Side-chain swaps in a minibinder against a Nocardioides HtaA domain

This site presents aromatic rings mixed with charged and polar groups, spread over helices and loops. The chemical problem is to cover the rings without leaving the polar groups buried and unpaired. The target is an HtaA domain-containing protein from Nocardioides, possibly one domain of it, and the binder has 66 residues. All structures and binding effects here are computed by a structure prediction model, not measured.

Target sequence: MSAILPTPRSARWLTRATVACAALIAGSTLAPTAAEASTPSPVSSVTWNLRTSWVDYLTNPAWYGYTGQGSVAVTSSNGGTSTAGSPDTSWSFGIGFTPTNYAYDYAFDVASDSGSPRTVVLEGGLDFDMSAHSIDISLSDLKIQDNSSGPEQLLVDASYVPVGGTEQHLYDTAAFEISETATSGLYTVTLTEDGAEIFNGGSNGSYAEGDAFGSVAFS

Starting binder: SAKEKFEETREEVRKLTPGQYDAVFGYIKEVEKYLRSVYPARSEIDDDKLYSLLQKLYDGVKEQLA

The predicted pose of the binder on its target:
């Protein structure tokens, strides 16, 4: 069967299922067992390694003249930064080959880290653009917020333009969840239902709730 | 020619959506990894062989999307 699917961190689903099952099985406790869902402290920056297939589609000219006609830009009121690996076009086979040691990392400085629930506010945002394929999605006012009943949430303000529709705006929307991986300091990012709607609407895609959307690292 | 066959197949799959590209991404990367292991440099493969392998890759992409 296909080896095409991205490799989501399915172990984190077992953790969430365990928390839900523990709550149901215990019956005598209403407290969730998701205490491990807190974000490390202190945090001065967050690096999001975006879903590789998504960035590759926008920026890698591998499908010569079809992909790679877009961009991922860090938008910033205070100077967010990004670092992206370059596709290895030395092997231009009509499909651009990705360097084996690259990463599509987008780093955001922390503007504040406070509140109850704890909220890590990030500087900057992301613009995903590819007019040739009607992709126009903007994420801004990014926040990672603790969630006492599940994984931490990545909240966004989003604007996107559905094909044949009008620009949509969402505010403080939990578009993603982050969950600890087996690797210390690395968290999987997954789409919520709202996140899937943003990317489906803004790219004519077929994303679903729970789909992997990269990883974040706190530093 | 192998090049001409590849160009026809590429034209058929050229208009992948993000979802379709995502569905074949893993396959593409596995083939890419294999090809790099067998042909460490571009100079180690002639054009006819290159286009034949690309044809097989693109045929596999079509199969995954069917």
């Amino acid at each position: 069967m296909s080896a095409i699917l991205p490799t989501p961190r399915s172990a984190r689903w077992l953790t969430r299922a365990t928390v839900a099952c523990a709550a149901l099985i215990a019956g005598s406790t209403l407290a969730p067992t998701a205490a491990e869902a807190s974000t490390p402290s202190p945090v001065s920056s967050v690096t999001w390694n975006l879903r590789t297939s998504w960035v590759d589609y926008l920026t890698n000219p591998a499908w010569y003249g079809y992909t790679g006609q877009g961009s991922v830009a860090v938008t910033s009121s205070n100077g967010g930064t990004s670092t992206a690996g370059s596709p290895d076009t030395s092997w231009s086979f009509g499909i651009g080959f990705t360097p084996t040691n690259y990463a599509y990392d987008y780093a955001f400085d922390v503007a504040s880290d406070s509140g109850s629930p704890r909220t890590v506010v990030l500087e900057g945002g992301l613009d995903f653009d590819m007019s040739a394929h009607s992709i126009d999605i903007s994420l801004s006012d990014l926040k990672i917020q603790d969630n006492s009943s599940g994984p931490e949430q990545l909240l966004v303000d989003a604007s996107y333009v559905p094909v044949g529709g009008t620009e949509q705006h969402l505010y403080d929307t939990a578009a993603f969840e982050i969950s600890e991986t087996a690797t210390s300091g690395l968290y999987t990012v997954t789409l919520t239902e709202d996140g899937a709607e943003i990317f489906n609407g803004g790219s004519n895609g077929s994303y679903a709730e729970g789909d992997a959307f990269g990883s974040v690292a706190f530093s | 020619s192998a090049k001409e066959k590849f160009e026809e197949t590429r034209e058929e799959v050229r208009k992948l959506t993000p979802g379709q590209y995502d569905a074949v991404f893993g396959y593409i990367k596995e083939v890419e990894k294999y090809l790099r292991s067998v042909y460490p440099a571009r100079s180690e493969i002639d054009d006819d062989k290159l286009y034949s392998l690309l044809q097989k890759l693109y045929d596999g992409v079509k199969e995954q999307l069917a």

Initially, the binder's second helix runs from target W54 and Y57, past R51 and D56, to F97, while all three helices reach target W63. Each step makes two swaps in the incumbent, the best design so far, so neither swap is tested alone.

Step 1 swaps D to F at position 22 and A to I at position 41, and predicted binding is much weaker. Binder D22 forms a salt bridge with target R51 and a hydrogen bond to S53, both impossible for phenylalanine, whereas binder A41 only grazes target W91. The variant cannot be placed reliably, plausibly because that polar anchor is gone.

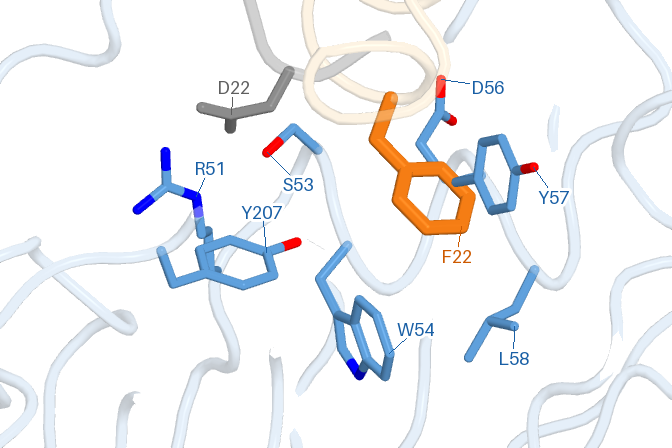
D to F at position 22 near target R51 and S53, with the old side chain gray, the new orange and target residues blue. Throughout, dashed lines are the polar contacts of just the one model drawn; the text counts only contacts that most of the models share.

Step 2, K to M at position 15 with Y to V at position 21, is predicted to diminish binding sharply. Binder K15 rests against target Y66, and binder Y21 lies on target D56 and Y57, hydrogen bonding to D56. Valine lacks both the reach and the hydroxyl, and no dependable arrangement emerges.

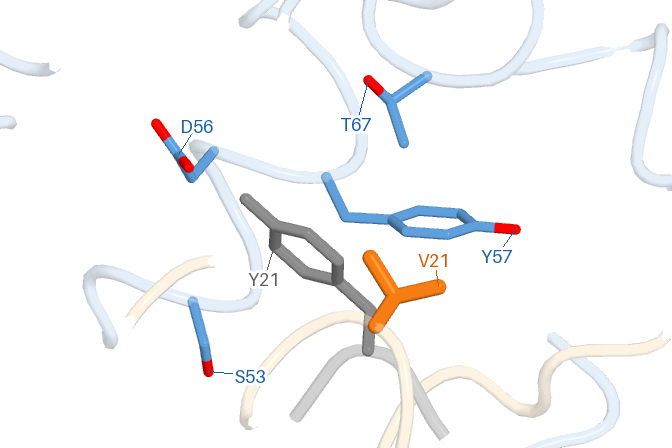
Y to V at position 21, with target D56 and Y57.

Step 3 swaps V to T at position 13 and L to K at position 35, and is predicted to boost binding greatly. Binder L35 only skims target W91, but K35 hydrogen bonds to the backbone of target G96 and T98 and lies against F97 and P99. Lysine may suit this loop by offering carbon for the rings and an amine for the carbonyls. Position 13 trades a backbone hydrogen bond to target W63 for close contact with it. The binder also shifts, bringing its F6 to target W63 and its R10 to A62, so credit is hard to assign. This variant becomes the incumbent.

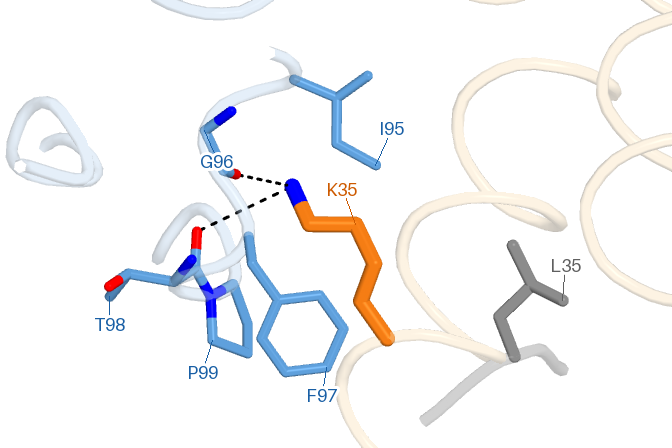
L to K at position 35, with target G96, F97, T98 and P99.

Step 4 swaps R to Y at position 10 and I to Y at position 28, and is expected to reduce affinity greatly. Binder R10 hydrogen bonds to the backbone of target P61 and A62, and both original residues touch target W63. The added rings may crowd that tryptophan, though the variant's placement is too uncertain to tell.

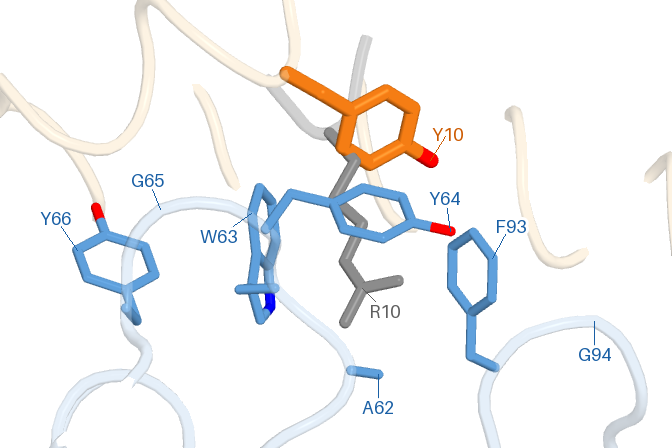
R to Y at position 10, with target A62, W63 and Y64.

In step 5, F to L at position 25 and K to G at position 35 leave predicted binding far weaker. The binder moves, and its L25 meets target F97 instead of the T52, S53, D56 and Y102 covered by phenylalanine. Binder G35 loses the loop hydrogen bonds, only brushes target W91 and may loosen the helix.

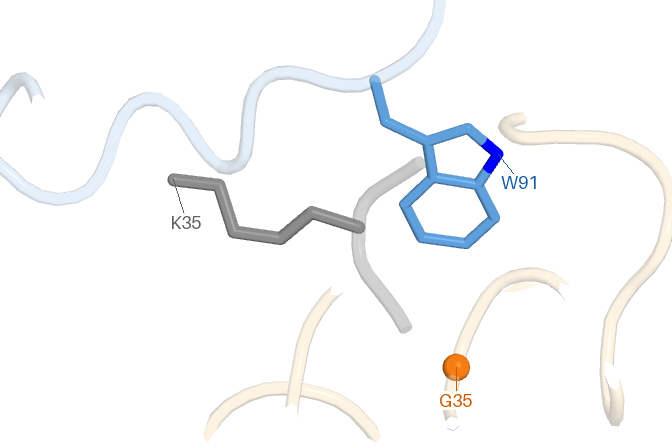
K to G at position 35, with target W91.

Step 6, E to T at position 32 with Y to W at position 39, is predicted to diminish binding heavily. Binder E32 hydrogen bonds to target T100, and binder Y39 covers target F97, T98 and P99. Threonine may be too short and tryptophan too broad, but there is no trustworthy complex to inspect.

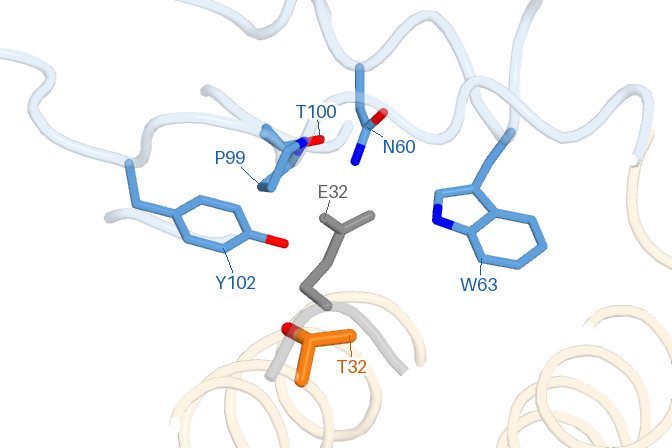
E to T at position 32, with target T100 and Y102.

With R to W at position 14 and I to L at position 28, step 7 gives much weaker predicted binding. Binder W14 keeps contact with target Y64 and reaches W63, but loses the backbone hydrogen bond to target H133. The binder shifts: its L28 moves from target W63 to F97, and its F6 and T13 also leave W63. The new ring apparently fails to compensate.

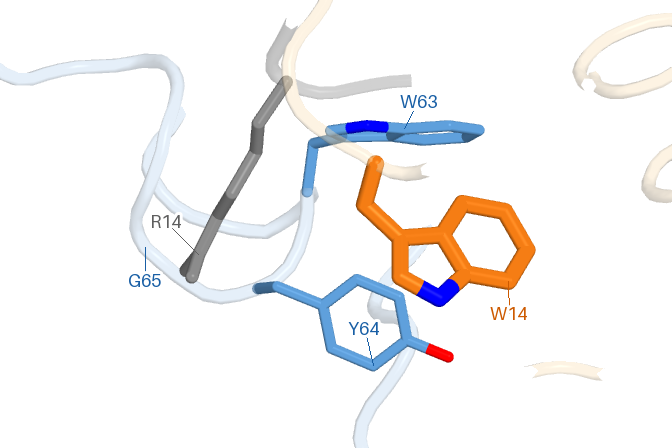
R to W at position 14, with target W63 and Y64.

Step 8 swaps R to N at position 10 and E to S at position 32, and is expected to reduce affinity steeply. No firm placement is found. These shorter side chains may be unable to reach the original hydrogen-bond partners, target P61 and A62 for position 10 and target T100 for position 32.

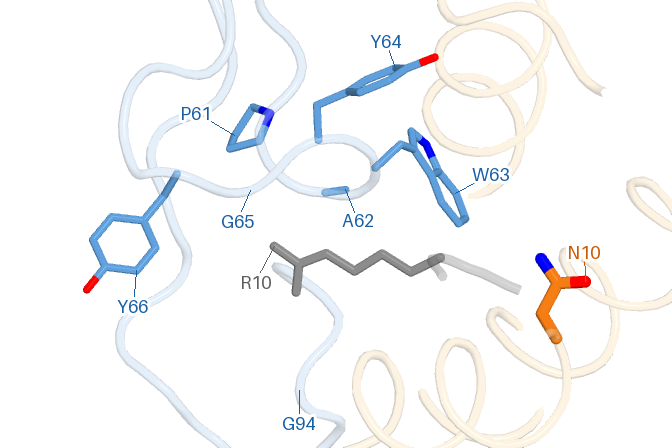
R to N at position 10, with target P61, A62 and W63.

Step 9 swaps K to T at position 3 and F to Q at position 25, and predicted binding is far weaker. Binder K3 lies against target F93, and binder F25 spreads over target T52, S53 and D56. The variant finds no settled position, perhaps because flexible glutamine replaces a flat ring poorly.

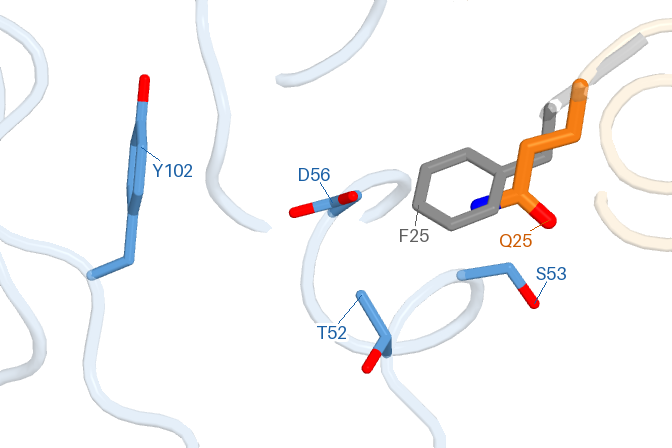
F to Q at position 25, with target T52, S53, D56 and Y102.

Step 10, R to Q at position 10 with R to A at position 14, leaves predicted binding about unchanged. Binder Q10 still hydrogen bonds to the backbone of target A62 and touches W63. Binder A14 retains the contact with target Y64 and the backbone hydrogen bond to H133. Neither positive charge seems essential, but the incumbent stays.

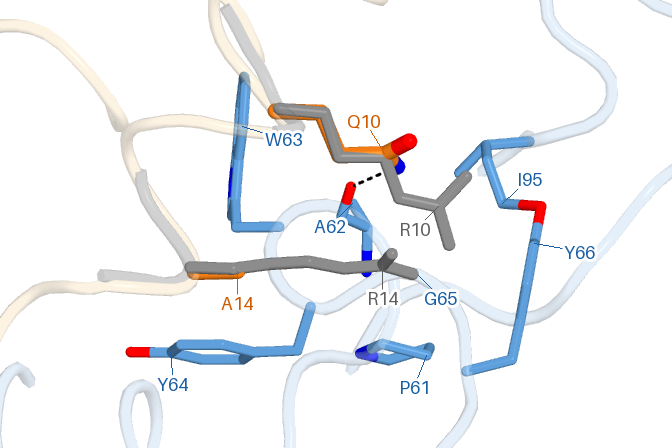
R to Q at position 10 and R to A at position 14, with target A62, W63 and Y64.

Step 11 swaps E to W at position 32 and K to M at position 35, and is predicted to diminish binding markedly. In a shifted complex, binder W32 gives up hydrogen bonds to target T100 for contact with F93, F97 and P99. Binder M35, lacking lysine's amine, holds no lasting contact. Extra nonpolar surface appears a poor trade here.

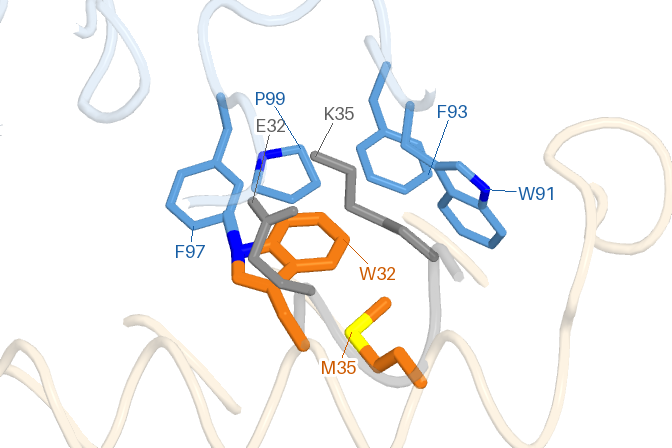
E to W at position 32 and K to M at position 35, with target W91, F93, F97 and P99.

In step 12, F to L at position 25 and K to I at position 29 are expected to reduce affinity greatly. Binder L25 keeps target T52 and S53 but loses D56 and Y102. Binder K29 only grazes target Y102, and I29 makes no consistent contact. Reduced coverage at position 25 is a plausible cause.

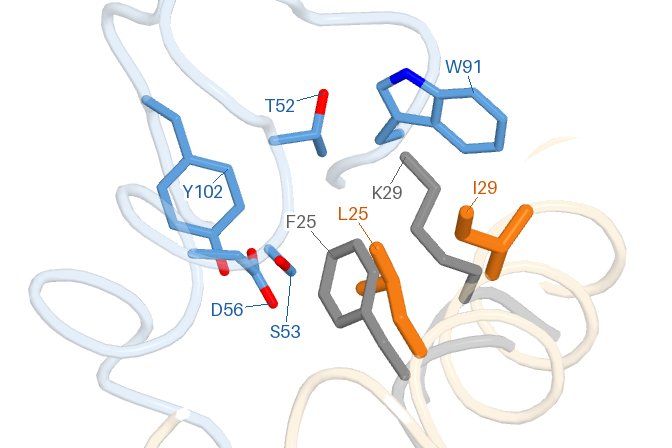
F to L at position 25 and K to I at position 29, with target T52, S53, D56 and Y102.

Step 13, Y to V at position 21 with E to F at position 32, makes predicted binding much weaker. The swaps remove the groups that hydrogen bond to target D56 and T100, along with the ring lying against target Y57 and Y64. The variant's location is left unresolved.

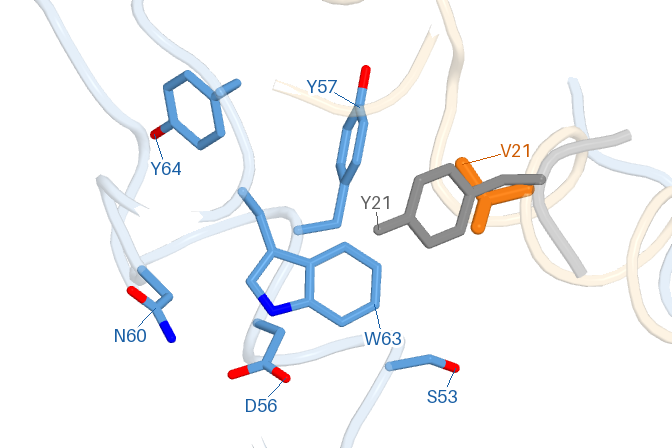
Y to V at position 21, with target D56, Y57 and Y64.

Step 14 swaps K to V at position 3 and R to V at position 14, and is predicted to diminish binding severely. The original residues touch target F93 and Y64, respectively, and the variant cannot be positioned with confidence. Since alanine is tolerated at position 14, lost arginine contacts explain little; valine's weak preference for helices may contribute.

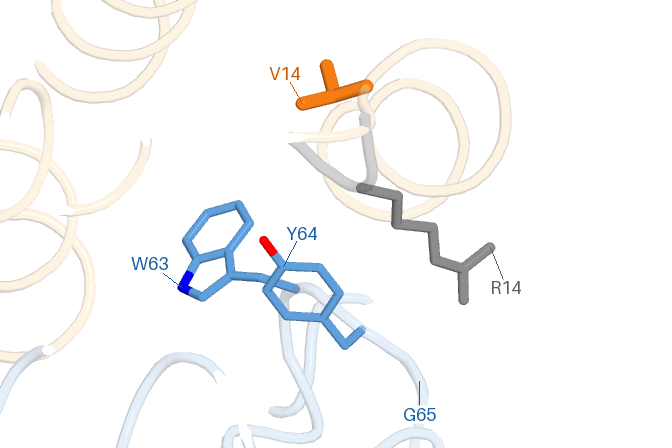
R to V at position 14, with target W63, Y64 and G65.

Step 15 swaps F to W at position 6 and K to A at position 35, and predicted binding is far weaker. Binder F6 sits among target A62, W63, G94 and I95, whereas W6, perhaps too bulky, only skims I95 after the binder shifts. Binder A35 keeps target F97 but loses the loop hydrogen bonds.

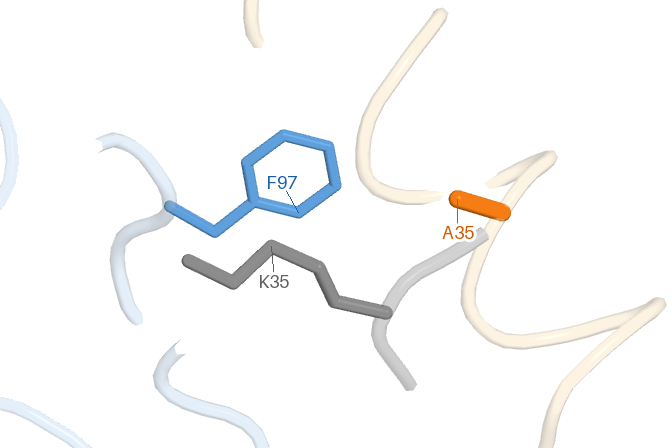
K to A at position 35, with target F97.

Step 16, Y to V at position 21 with K to V at position 29, is expected to reduce affinity sharply, with no reliable placement. Binder K29 has little contact to lose. Valine at position 21 has now fared badly with three different partners, suggesting that tyrosine's hold on target D56 and Y57 matters.

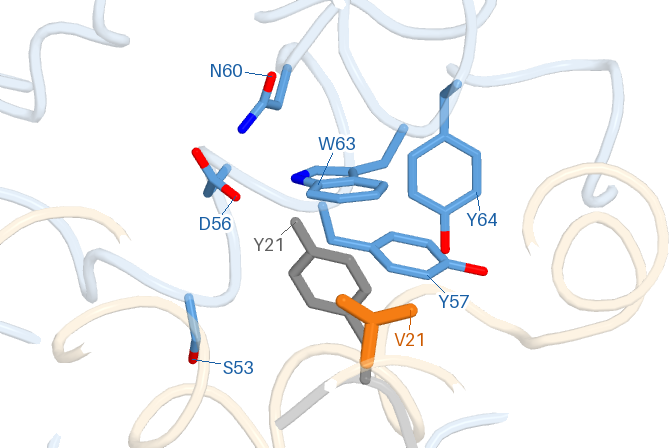
Y to V at position 21, with target S53, D56 and Y57.

Step 17 swaps F to Y at position 6 and T to V at position 13, and is predicted to boost binding. Binder Y6 hydrogen bonds to the backbone of target A62, which phenylalanine's side chain cannot do, and rests against target F97. Position 13 stays against target W63, while binder R14 gains hydrogen bonds involving target W63 and Y64. The new hydroxyl may help, though its effect is not isolated. Both swaps are kept.

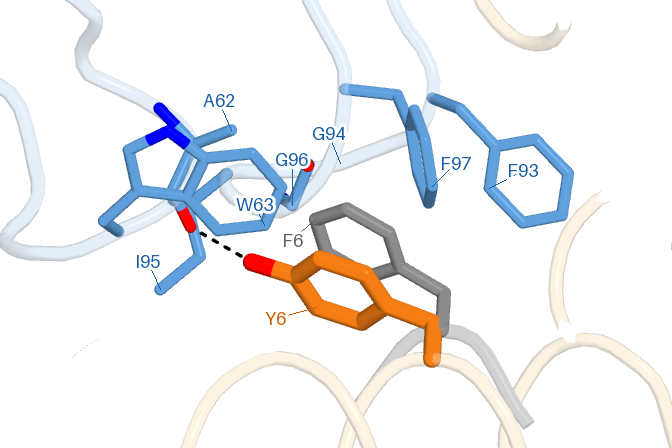
F to Y at position 6, with target A62, W63 and F97.

The step 17 design is the overall best, with a confidently modelled interface and far stronger predicted binding than the start. Position 13 has reverted, so only binder Y6 and K35 differ from the starting sequence.

Final binder: SAKEKYEETREEVRKLTPGQYDAVFGYIKEVEKYKRSVYPARSEIDDDKLYSLLQKLYDGVKEQLA

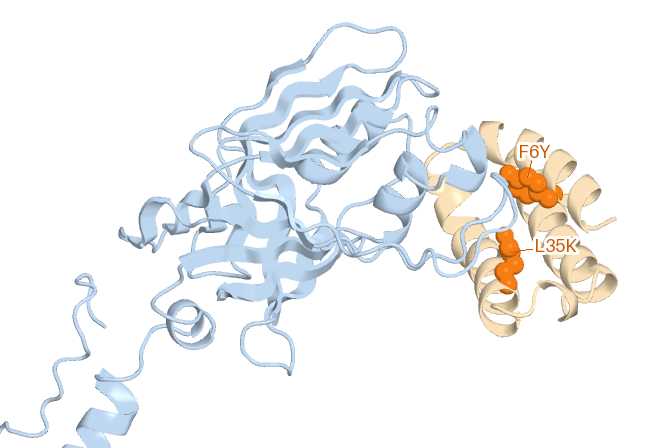
The final complex, target pale blue and binder pale orange, with side chains that differ from the start as orange spheres.

The predictions favor a binder that surrounds target W63, here with R10, V13, R14, Y21 and I28. They favor tyrosine at position 6 for the target A62 backbone, tyrosine at 21 for target D56 and Y57, phenylalanine at 25 over target T52 and S53, and aspartate at 22 facing target R51. Binder P18 meets target W54 and Y57, and binder K29 and R36 pair with target D56 and D88.

Lysine at 35 and glutamate at 32 outperform the replacements tried, but their hydrogen bonds do not fully explain why: in the final model, binder K35 lies against target W91 and binder E32 sits near the like-charged target D56. Positions 10 and 14 tolerate glutamine and alanine together. With the caveat that every swap was paired, the predictions argue against losing the rings at 21 and 25, replacing the charges at 22, 32 and 35, or introducing tryptophan at 6, 14, 32 or 39.